Designing a minibinder for a Fis family regulator

A phenylalanine closes the last helix of our target, a Fis family transcriptional regulator from Paraburkholderia. It lies at one end of a largely helical site that mixes oily and charged side chains.

Target sequence: MATPRKDKQRSRSDMEARRSKTLYLPLPRAEADPIILRFRMALETVRGGHADRLTVNLLATVVLLTRFLTEAGHGLLDLAVFDDAETALGNILKEGNETDVWTIGQPVTDILTVIVNEHDRQLRETRLQAIAEASRRFDRHFAPS

Starting minibinder, 77 residues: TSLREEAKEHGFPTAGLTKKQRKKLYKSAAKYFYPDFDTSVIDDMSEDDIEDSPLGILLKYISILHYNSPDQEEFLQ

The predicted pose of the binder on its target:
Amino acid sequence: MATPRKDKQRSRSDMEARRSKTLYLPLPRAEADPIILRFRMALETVRGGHADRLTVNLLATVVLLTRFLTEAGHGLLDLAVFDDAETALGNILKEGNETDVWTIGQPVTDILTVIVNEHDRQLRETRLQAIAEASRRFDRHFAPS
Amino acid sequence: TSLREEAKEHGFPTAGLTKKQRKKLYKSAAKYFYPDFDTSVIDDMSEDDIEDSPLGILLKYISILHYNSPDQEEFLQ
Repeated sequence: MATPRKDKQRSRSDMEARRSKTLYLPLPRAEADPIILRFRMALETVRGGHADRLTVNLLATVVLLTRFLTEAGHGLLDLAVFDDAETALGNILKEGNETDVWTIGQPVTDILTVIVNEHDRQLRETRLQAIAEASRRFDRHFAPS
Repeated sequence: TSLREEAKEHGFPTAGLTKKQRKKLYKSAAKYFYPDFDTSVIDDMSEDDIEDSPLGILLKYISILHYNSPDQEEFLQ
């Protein structure tokens, strides 16, 4: 039976365990599954014709994080797939910012589905330390200069 | 037009968050996954120490997704 003291100790241990072997394991399924559901719901929003700026931003973020993990050696997709997705989403963002139209067509939706499926695999199989490096790379790229 | 350039100029405002705002996001995300989490632990840690810890890595990953998703309000409560 867990006590409040055990829960507090676990919070501190999780935040302070830099050398923990947990860093060499993937995210627990309880943490990863809700994340993946959000990506798949974003794809359903696209398929329903209801994508908005935040939907496009979320999918673009997933593309970049998936690519960064792939470049770090944790991916199965050809990098050309990411080139195609980034070109398409770049055009969609530019048009959306100018016109407030955020439509994603079927060919791009199919590419994004392949990438989301790969990111799902990455979250299931990739050690947490690699996720950290991809996240830091994302922040460094988008940090103010 | 590349995605990264377009997103940087017009789309991804995560770069504008202060350290306080980022810690607030970390606290909100921690409570989301672990309702009994003692968020004062986050107040006592440097950002580098948070981001190198097992749970802190999840929190940073989520903050990136949160800021760029329809779920912003859920995590910023």

All structures and binding outcomes here are computed, with no experiment behind them. Each trial changes binder residues in the baseline, meaning the best design so far.

Trial 1. Loop residue Ser53 touches target Met15, and Pro54 in helix 5 touches target Thr22 and Leu23. Does Ser53Phe+Pro54Lys damage the interface?

Prediction: Yes, binding likely suffers greatly. Lys54 pairs with target Glu31, but Phe53 only grazes the surface and helix 5 loses packing elsewhere. Either change could be responsible.

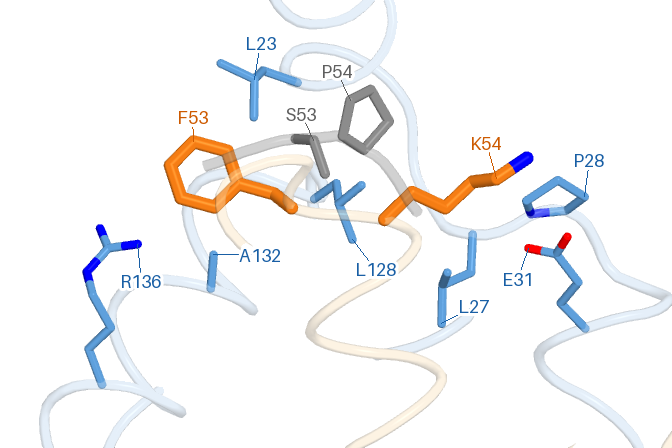
Ser53Phe+Pro54Lys near target Leu23, Glu31 and Leu128, with old side chains gray, new ones orange and target residues blue. Dashes in these pictures mark polar contacts in a single prediction; some don't hold up in repeat predictions, and the text doesn't count them.

Trial 2. In helix 5, Ile57 rests on target Leu128 and Ala132, and Ile64 on target Ser135 and Phe138. Should Ile57Leu+Ile64Phe be avoided?

Prediction: Yes, expected binding drops sharply. Both replacements reach additional partners, while binder Phe37 and Val41 lose theirs. Reshaping this face may shift how the binder sits.

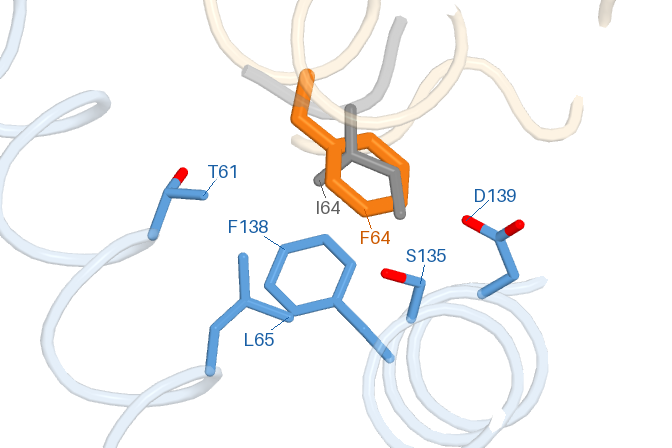
Ile64Phe near target Thr61, Leu65 and Phe138.

Trial 3. Ile57Ala shortens the side chain lying against target Leu128 and Ala132. Which binds more strongly, variant or baseline?

Prediction: The baseline appears stronger. Ala57 only brushes target Ala132, suggesting that this oily patch needs more than a methyl group.

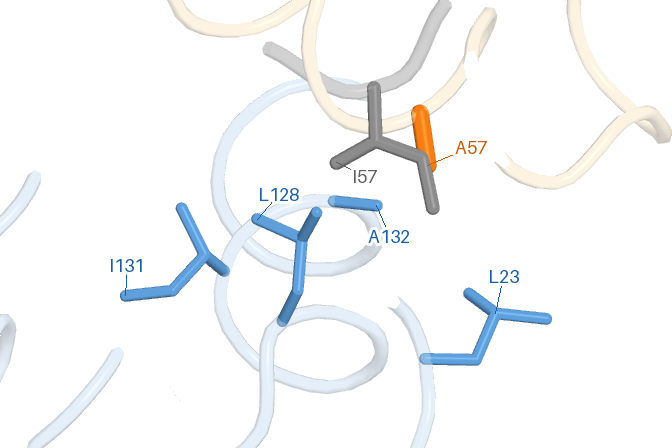
Ile57Ala near target Leu128, Ile131 and Ala132.

Trial 4. Lys8 in helix 1 hydrogen-bonds to the target's His141 backbone and touches its Phe142. Does Lys8His harm the interface?

Prediction: Yes, binding likely suffers. Histidine keeps the packing but loses the hydrogen bond, perhaps because it lacks lysine's reach.

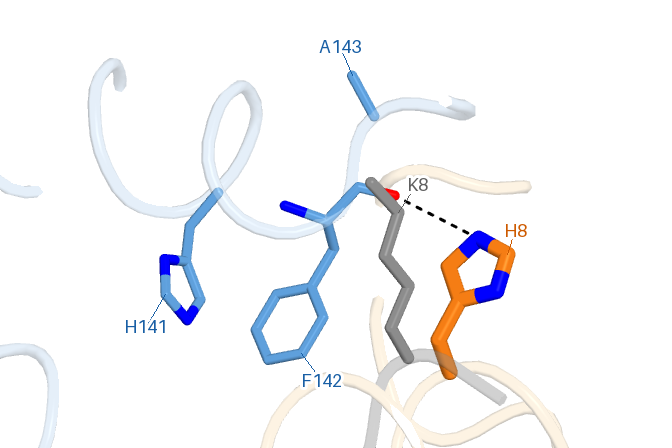
Lys8His near target His141 and Phe142.

Trial 5. Pro13, in the loop after helix 1, has no lasting target contact. Should Pro13Gly be avoided?

Prediction: No, it greatly boosts modelled binding and becomes the baseline. Glycine itself makes little contact, but binder Thr14 now hydrogen-bonds to target Asp139, and binder Ala15 packs there too. Removing the rigid ring probably lets the loop settle, although binder Lys8 and Tyr34 lose hydrogen bonds.

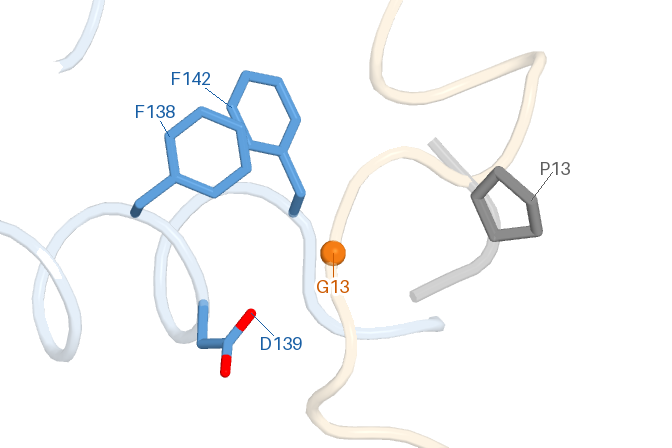
Pro13Gly near target Phe138, Asp139 and Phe142, with the old binder laid onto the new pose.

Trial 6. Arg4 in helix 1 pairs with target Glu86 but sits near the target's positive Arg67 and Arg137. Loop residue Phe12 touches target Asn57, Phe138 and Phe142. Which binds more strongly, Arg4Leu+Phe12Trp or the baseline?

Prediction: Neither; they look equivalent. Leu4 sheds both the salt bridge and the repulsion, which may cancel out, while Trp12 keeps a ring against target Phe142.

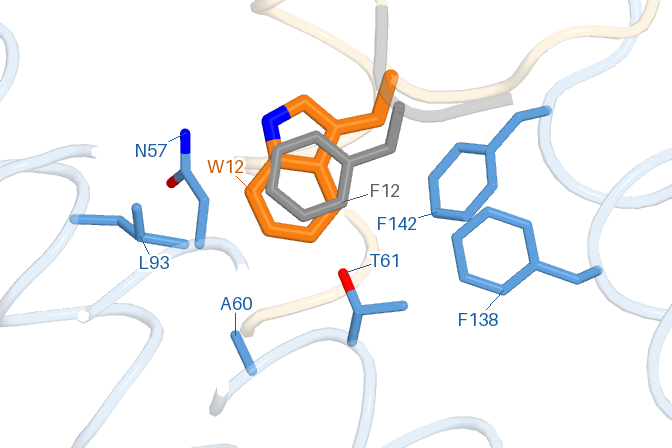
Phe12Trp near target Asn57, Ala60, Leu93 and Phe142.

Trial 7. Binder Phe12 and Ile64 both lean on target Phe138, among other partners. Does Phe12Leu+Ile64Val damage the interface?

Prediction: Yes, binding likely weakens. Leu12 retains only target Asn57, and Val64 only target Phe138. The smaller pair probably leaves the surface underfilled.

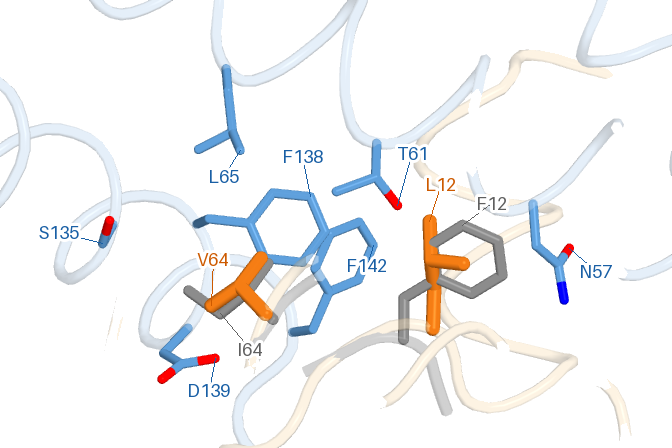
Phe12Leu+Ile64Val near target Asn57, Phe138 and Phe142.

Trial 8. Asn68 in helix 5 hydrogen-bonds to target Asn57 and Thr61. Should Asn68Asp be avoided?

Prediction: Not necessarily; it looks neutral. A salt bridge to target Arg53 replaces those bonds, apparently an even trade.

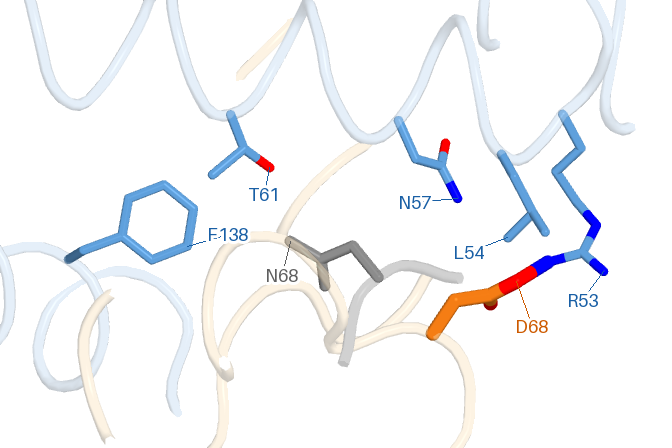
Asn68Asp near target Arg53, Asn57 and Thr61.

Trial 9. Binder Gly13 skims target Phe138, Asp139 and Phe142. How does Gly13Phe rank against the baseline?

Prediction: The baseline appears far stronger. The ring packs widely, reaching target Ala60, Thr61 and Leu64, but binder Ala7 and Phe12 leave target Phe142, and binder Thr14 loses its backbone bond to target Asp139. The bulk seems to displace the loop.

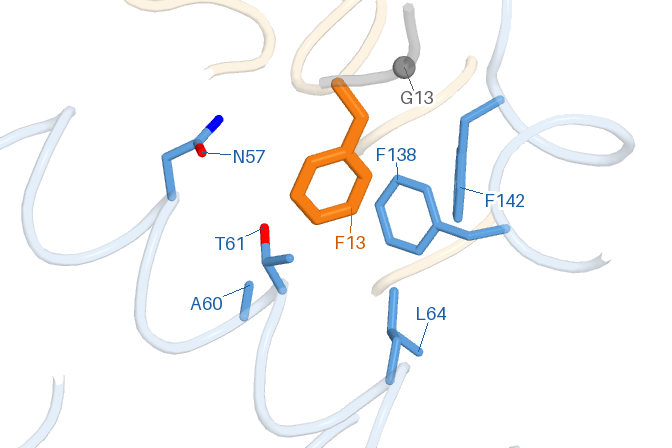
Gly13Phe near target Ala60, Leu64 and Phe142, with the old binder laid onto the new pose.

Trial 10. Loop residue Thr14 hydrogen-bonds to target Asp139 through both backbone and side chain. Does Thr14Arg hurt the interface?

Prediction: Yes, binding likely suffers. Arginine forms a salt bridge with that aspartate, but the original bonds disappear. A short polar residue may hold the loop closer.

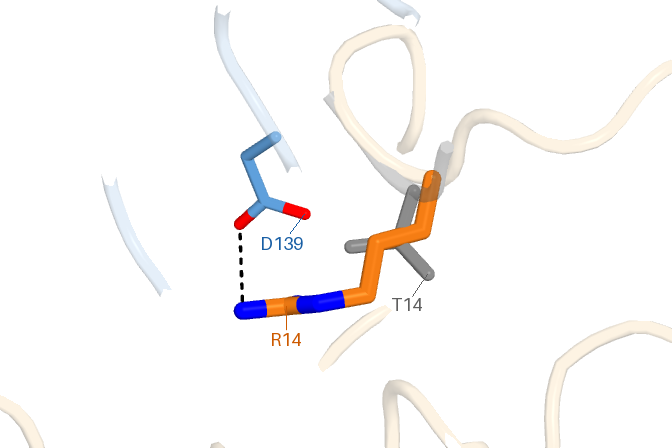
Thr14Arg beside target Asp139.

Trial 11. Glu6 in helix 1 touches target Leu93 and Lys94, and loop residue Pro70 touches target Leu54. Should Glu6Tyr+Pro70Thr be avoided?

Prediction: No, the pair boosts computed binding and joins the baseline. Tyr6 lies on target Leu93 and hydrogen-bonds to target Asn97, while Thr70 makes little contact. Binder Phe12 and Gly13 also gain backbone bonds to target Phe142. Neither change is tried alone, so the credit stays shared.

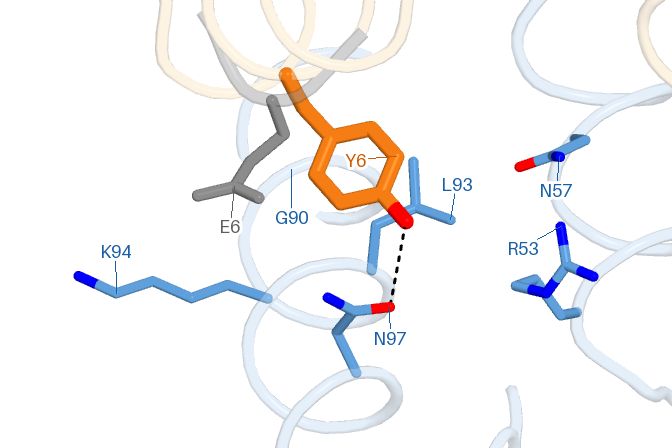
Glu6Tyr near target Leu93, Lys94 and Asn97.

Trial 12. Binder Ile57 touches target Leu128, Ile131 and Ala132. One turn along, Tyr61 nestles among target Ile35, Leu65, Leu123 and Ile131 and hydrogen-bonds to target His119. Which binds more strongly, Ile57Arg+Tyr61Gly or the baseline?

Prediction: The baseline, by a wide computed margin. Gly61 offers only a backbone bond to target Ser135, and Arg57 sits beside target Arg136. An emptied pocket and charge repulsion are both plausible causes.

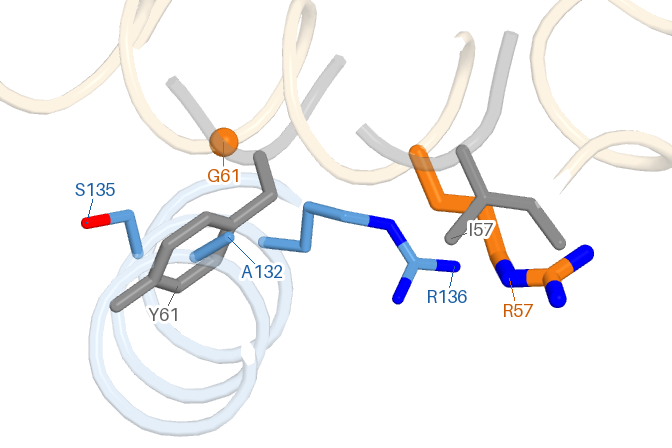
Ile57Arg+Tyr61Gly near target Ala132, Ser135 and Arg136, with the old binder laid onto the new pose.

Trial 13. His10 in helix 1 just reaches target Asn97. Does His10Asn damage the interface?

Prediction: No, binding likely holds. Asn10 finds no regular partner, and binder Tyr6 loses its bond to target Asn97, suggesting that this bond is dispensable.

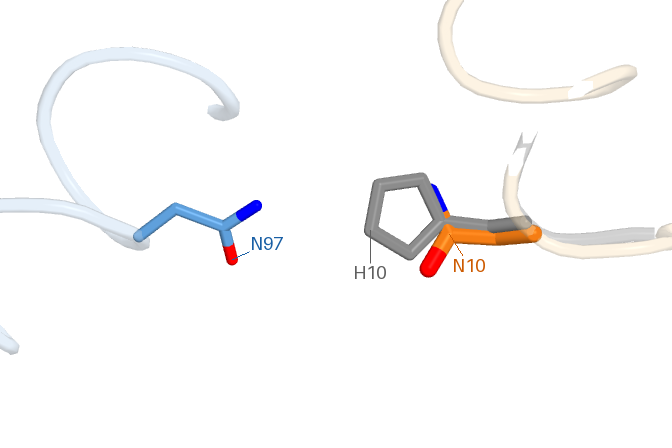
His10Asn near target Asn97.

Trial 14. Loop residue Ala15 rests on target Asp139. Should Ala15Ile be avoided?

Prediction: Not necessarily; it appears neutral. Isoleucine adds contact with target Ala143, perhaps too peripheral to matter.

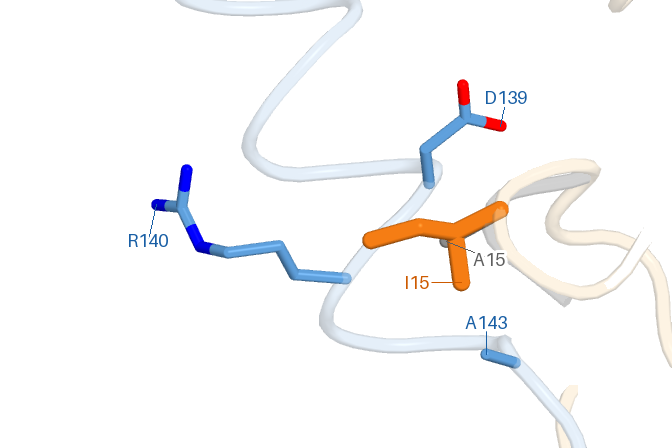
Ala15Ile near target Asp139 and Ala143.

Trial 15. Loop residue Gly11 grazes target Phe142 and Pro144. Which binds more strongly, Gly11Met or the baseline?

Prediction: Neither appears stronger. Methionine lies against target Pro144, but contacts lost by binder Thr14 and Asn68 may offset that gain.

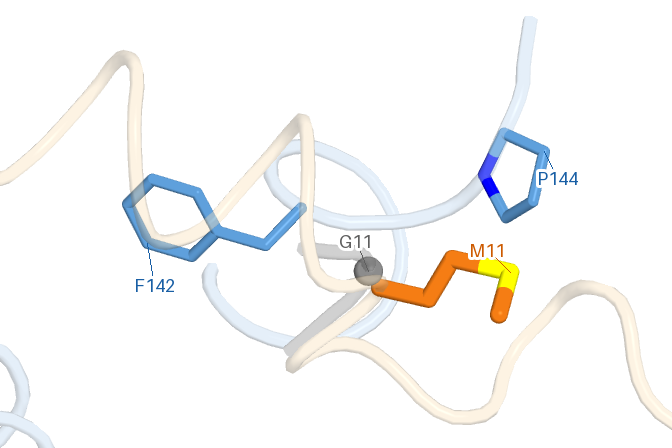
Gly11Met near target Phe142 and Pro144.

Trial 16. Tyr32 in helix 2 packs against and hydrogen-bonds to target Arg38. Loop residue Tyr34 touches target Glu31 and Pro34, bonding to the glutamate's backbone. Does Tyr32Ser+Tyr34Phe harm the interface?

Prediction: No, binding likely holds. Ser32 keeps the hydrogen bonds and Phe34 keeps the packing, so the first tyrosine's ring and the second's hydroxyl seem optional.

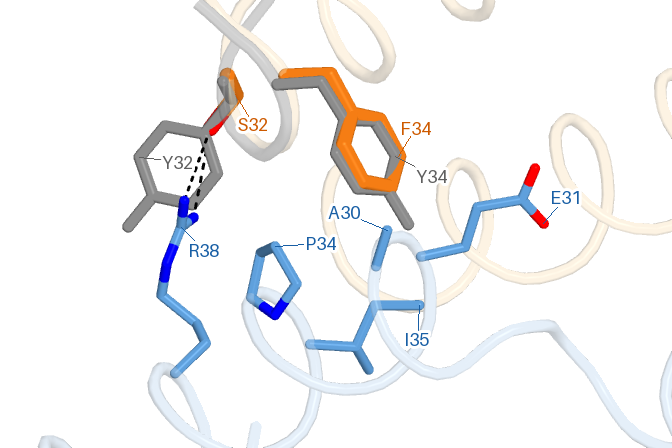
Tyr32Ser+Tyr34Phe near target Glu31, Pro34 and Arg38.

Trial 17. Binder Gly13 shares a backbone hydrogen bond with target Phe142. Should Gly13Ser be avoided?

Prediction: Not necessarily; expected binding is similar. Serine bonds to the backbone of target Asp139. It is probably small and flexible enough to fit where proline and phenylalanine fare poorly.

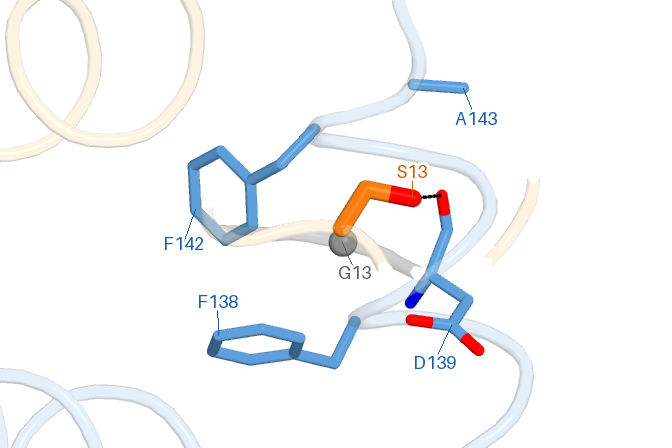
Gly13Ser near target Asp139, Phe142 and Ala143.

Trial 18. Binder Tyr32 engages target Arg38, and Lys60 in helix 5 touches target Ser135. How does Tyr32Val+Lys60Tyr rank against the baseline?

Prediction: They look equivalent. Val32 nearly lets go of the arginine, while Tyr60 reaches target Arg136 and hydrogen-bonds to target Asp139. Loss and gain may balance.

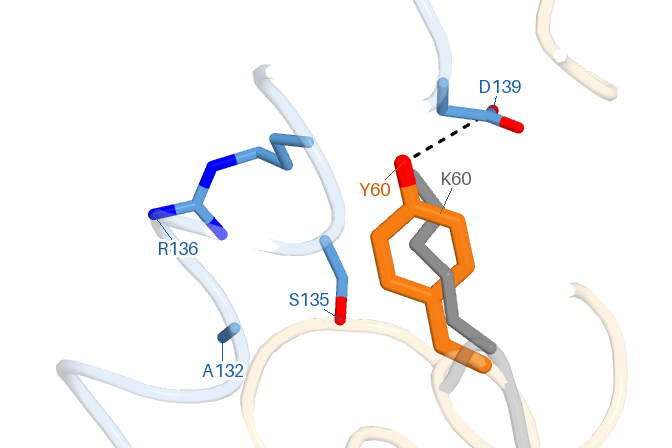
Lys60Tyr near target Ser135, Arg136 and Asp139.

Trial 19. Glu51 in helix 4 forms a salt bridge with target Arg136. Does Glu51Lys damage the interface?

Prediction: No, binding likely holds. Lysine has no stable partner, while binder Asp52 gains a backbone bond to target Arg19. The bridge may contribute little, as is common where water competes for charges.

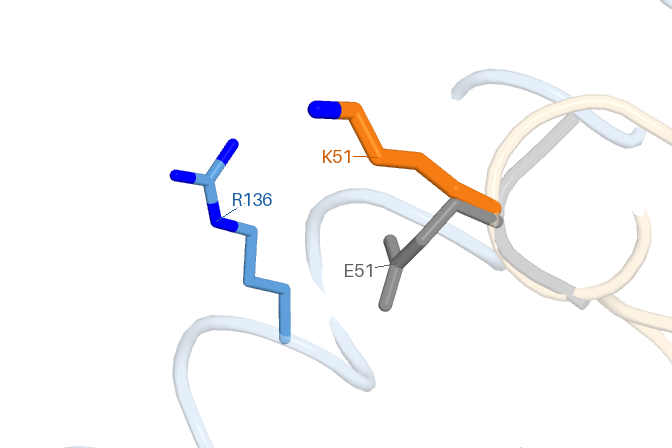
Glu51Lys near target Arg136.

The best design overall carries Glu6Tyr+Pro13Gly+Pro70Thr. It is predicted to bind far better than the start, and its interface is modelled with confidence.

Final sequence: TSLREYAKEHGFGTAGLTKKQRKKLYKSAAKYFYPDFDTSVIDDMSEDDIEDSPLGILLKYISILHYNSTDQEEFLQ

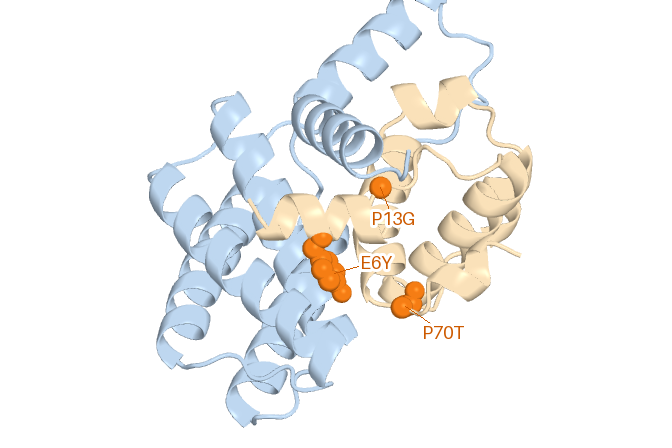
The final complex, with the target pale blue, the binder pale orange and side chains that differ from the start as orange spheres.

For this target, the predictions favor a closely fitted hydrophobic face on binder helix 5: Ile57 against target Leu128 and Ala132, Tyr61 in the pocket by target His119, and Ile64 against target Phe138. They also favor a binder loop that follows target Asp139 and Phe142, with an aromatic residue at 12, glycine or serine at 13, and threonine at 14. In helix 1, lysine is preferred to histidine at 8, and tyrosine at 6 is favored together with threonine at 70.

The predictions discourage proline or a bulky ring at binder position 13, arginine at 14 and alanine at 57. Paired changes involving 53 and 54, 61 or 64 also fare poorly, though individual blame is uncertain. Positions 10, 11, 15, 32, 34, 51 and 68 tolerate the replacements tried. Above all, the predictions favor preserving the fit of the loop and helix over adding a contact that disturbs their neighbors.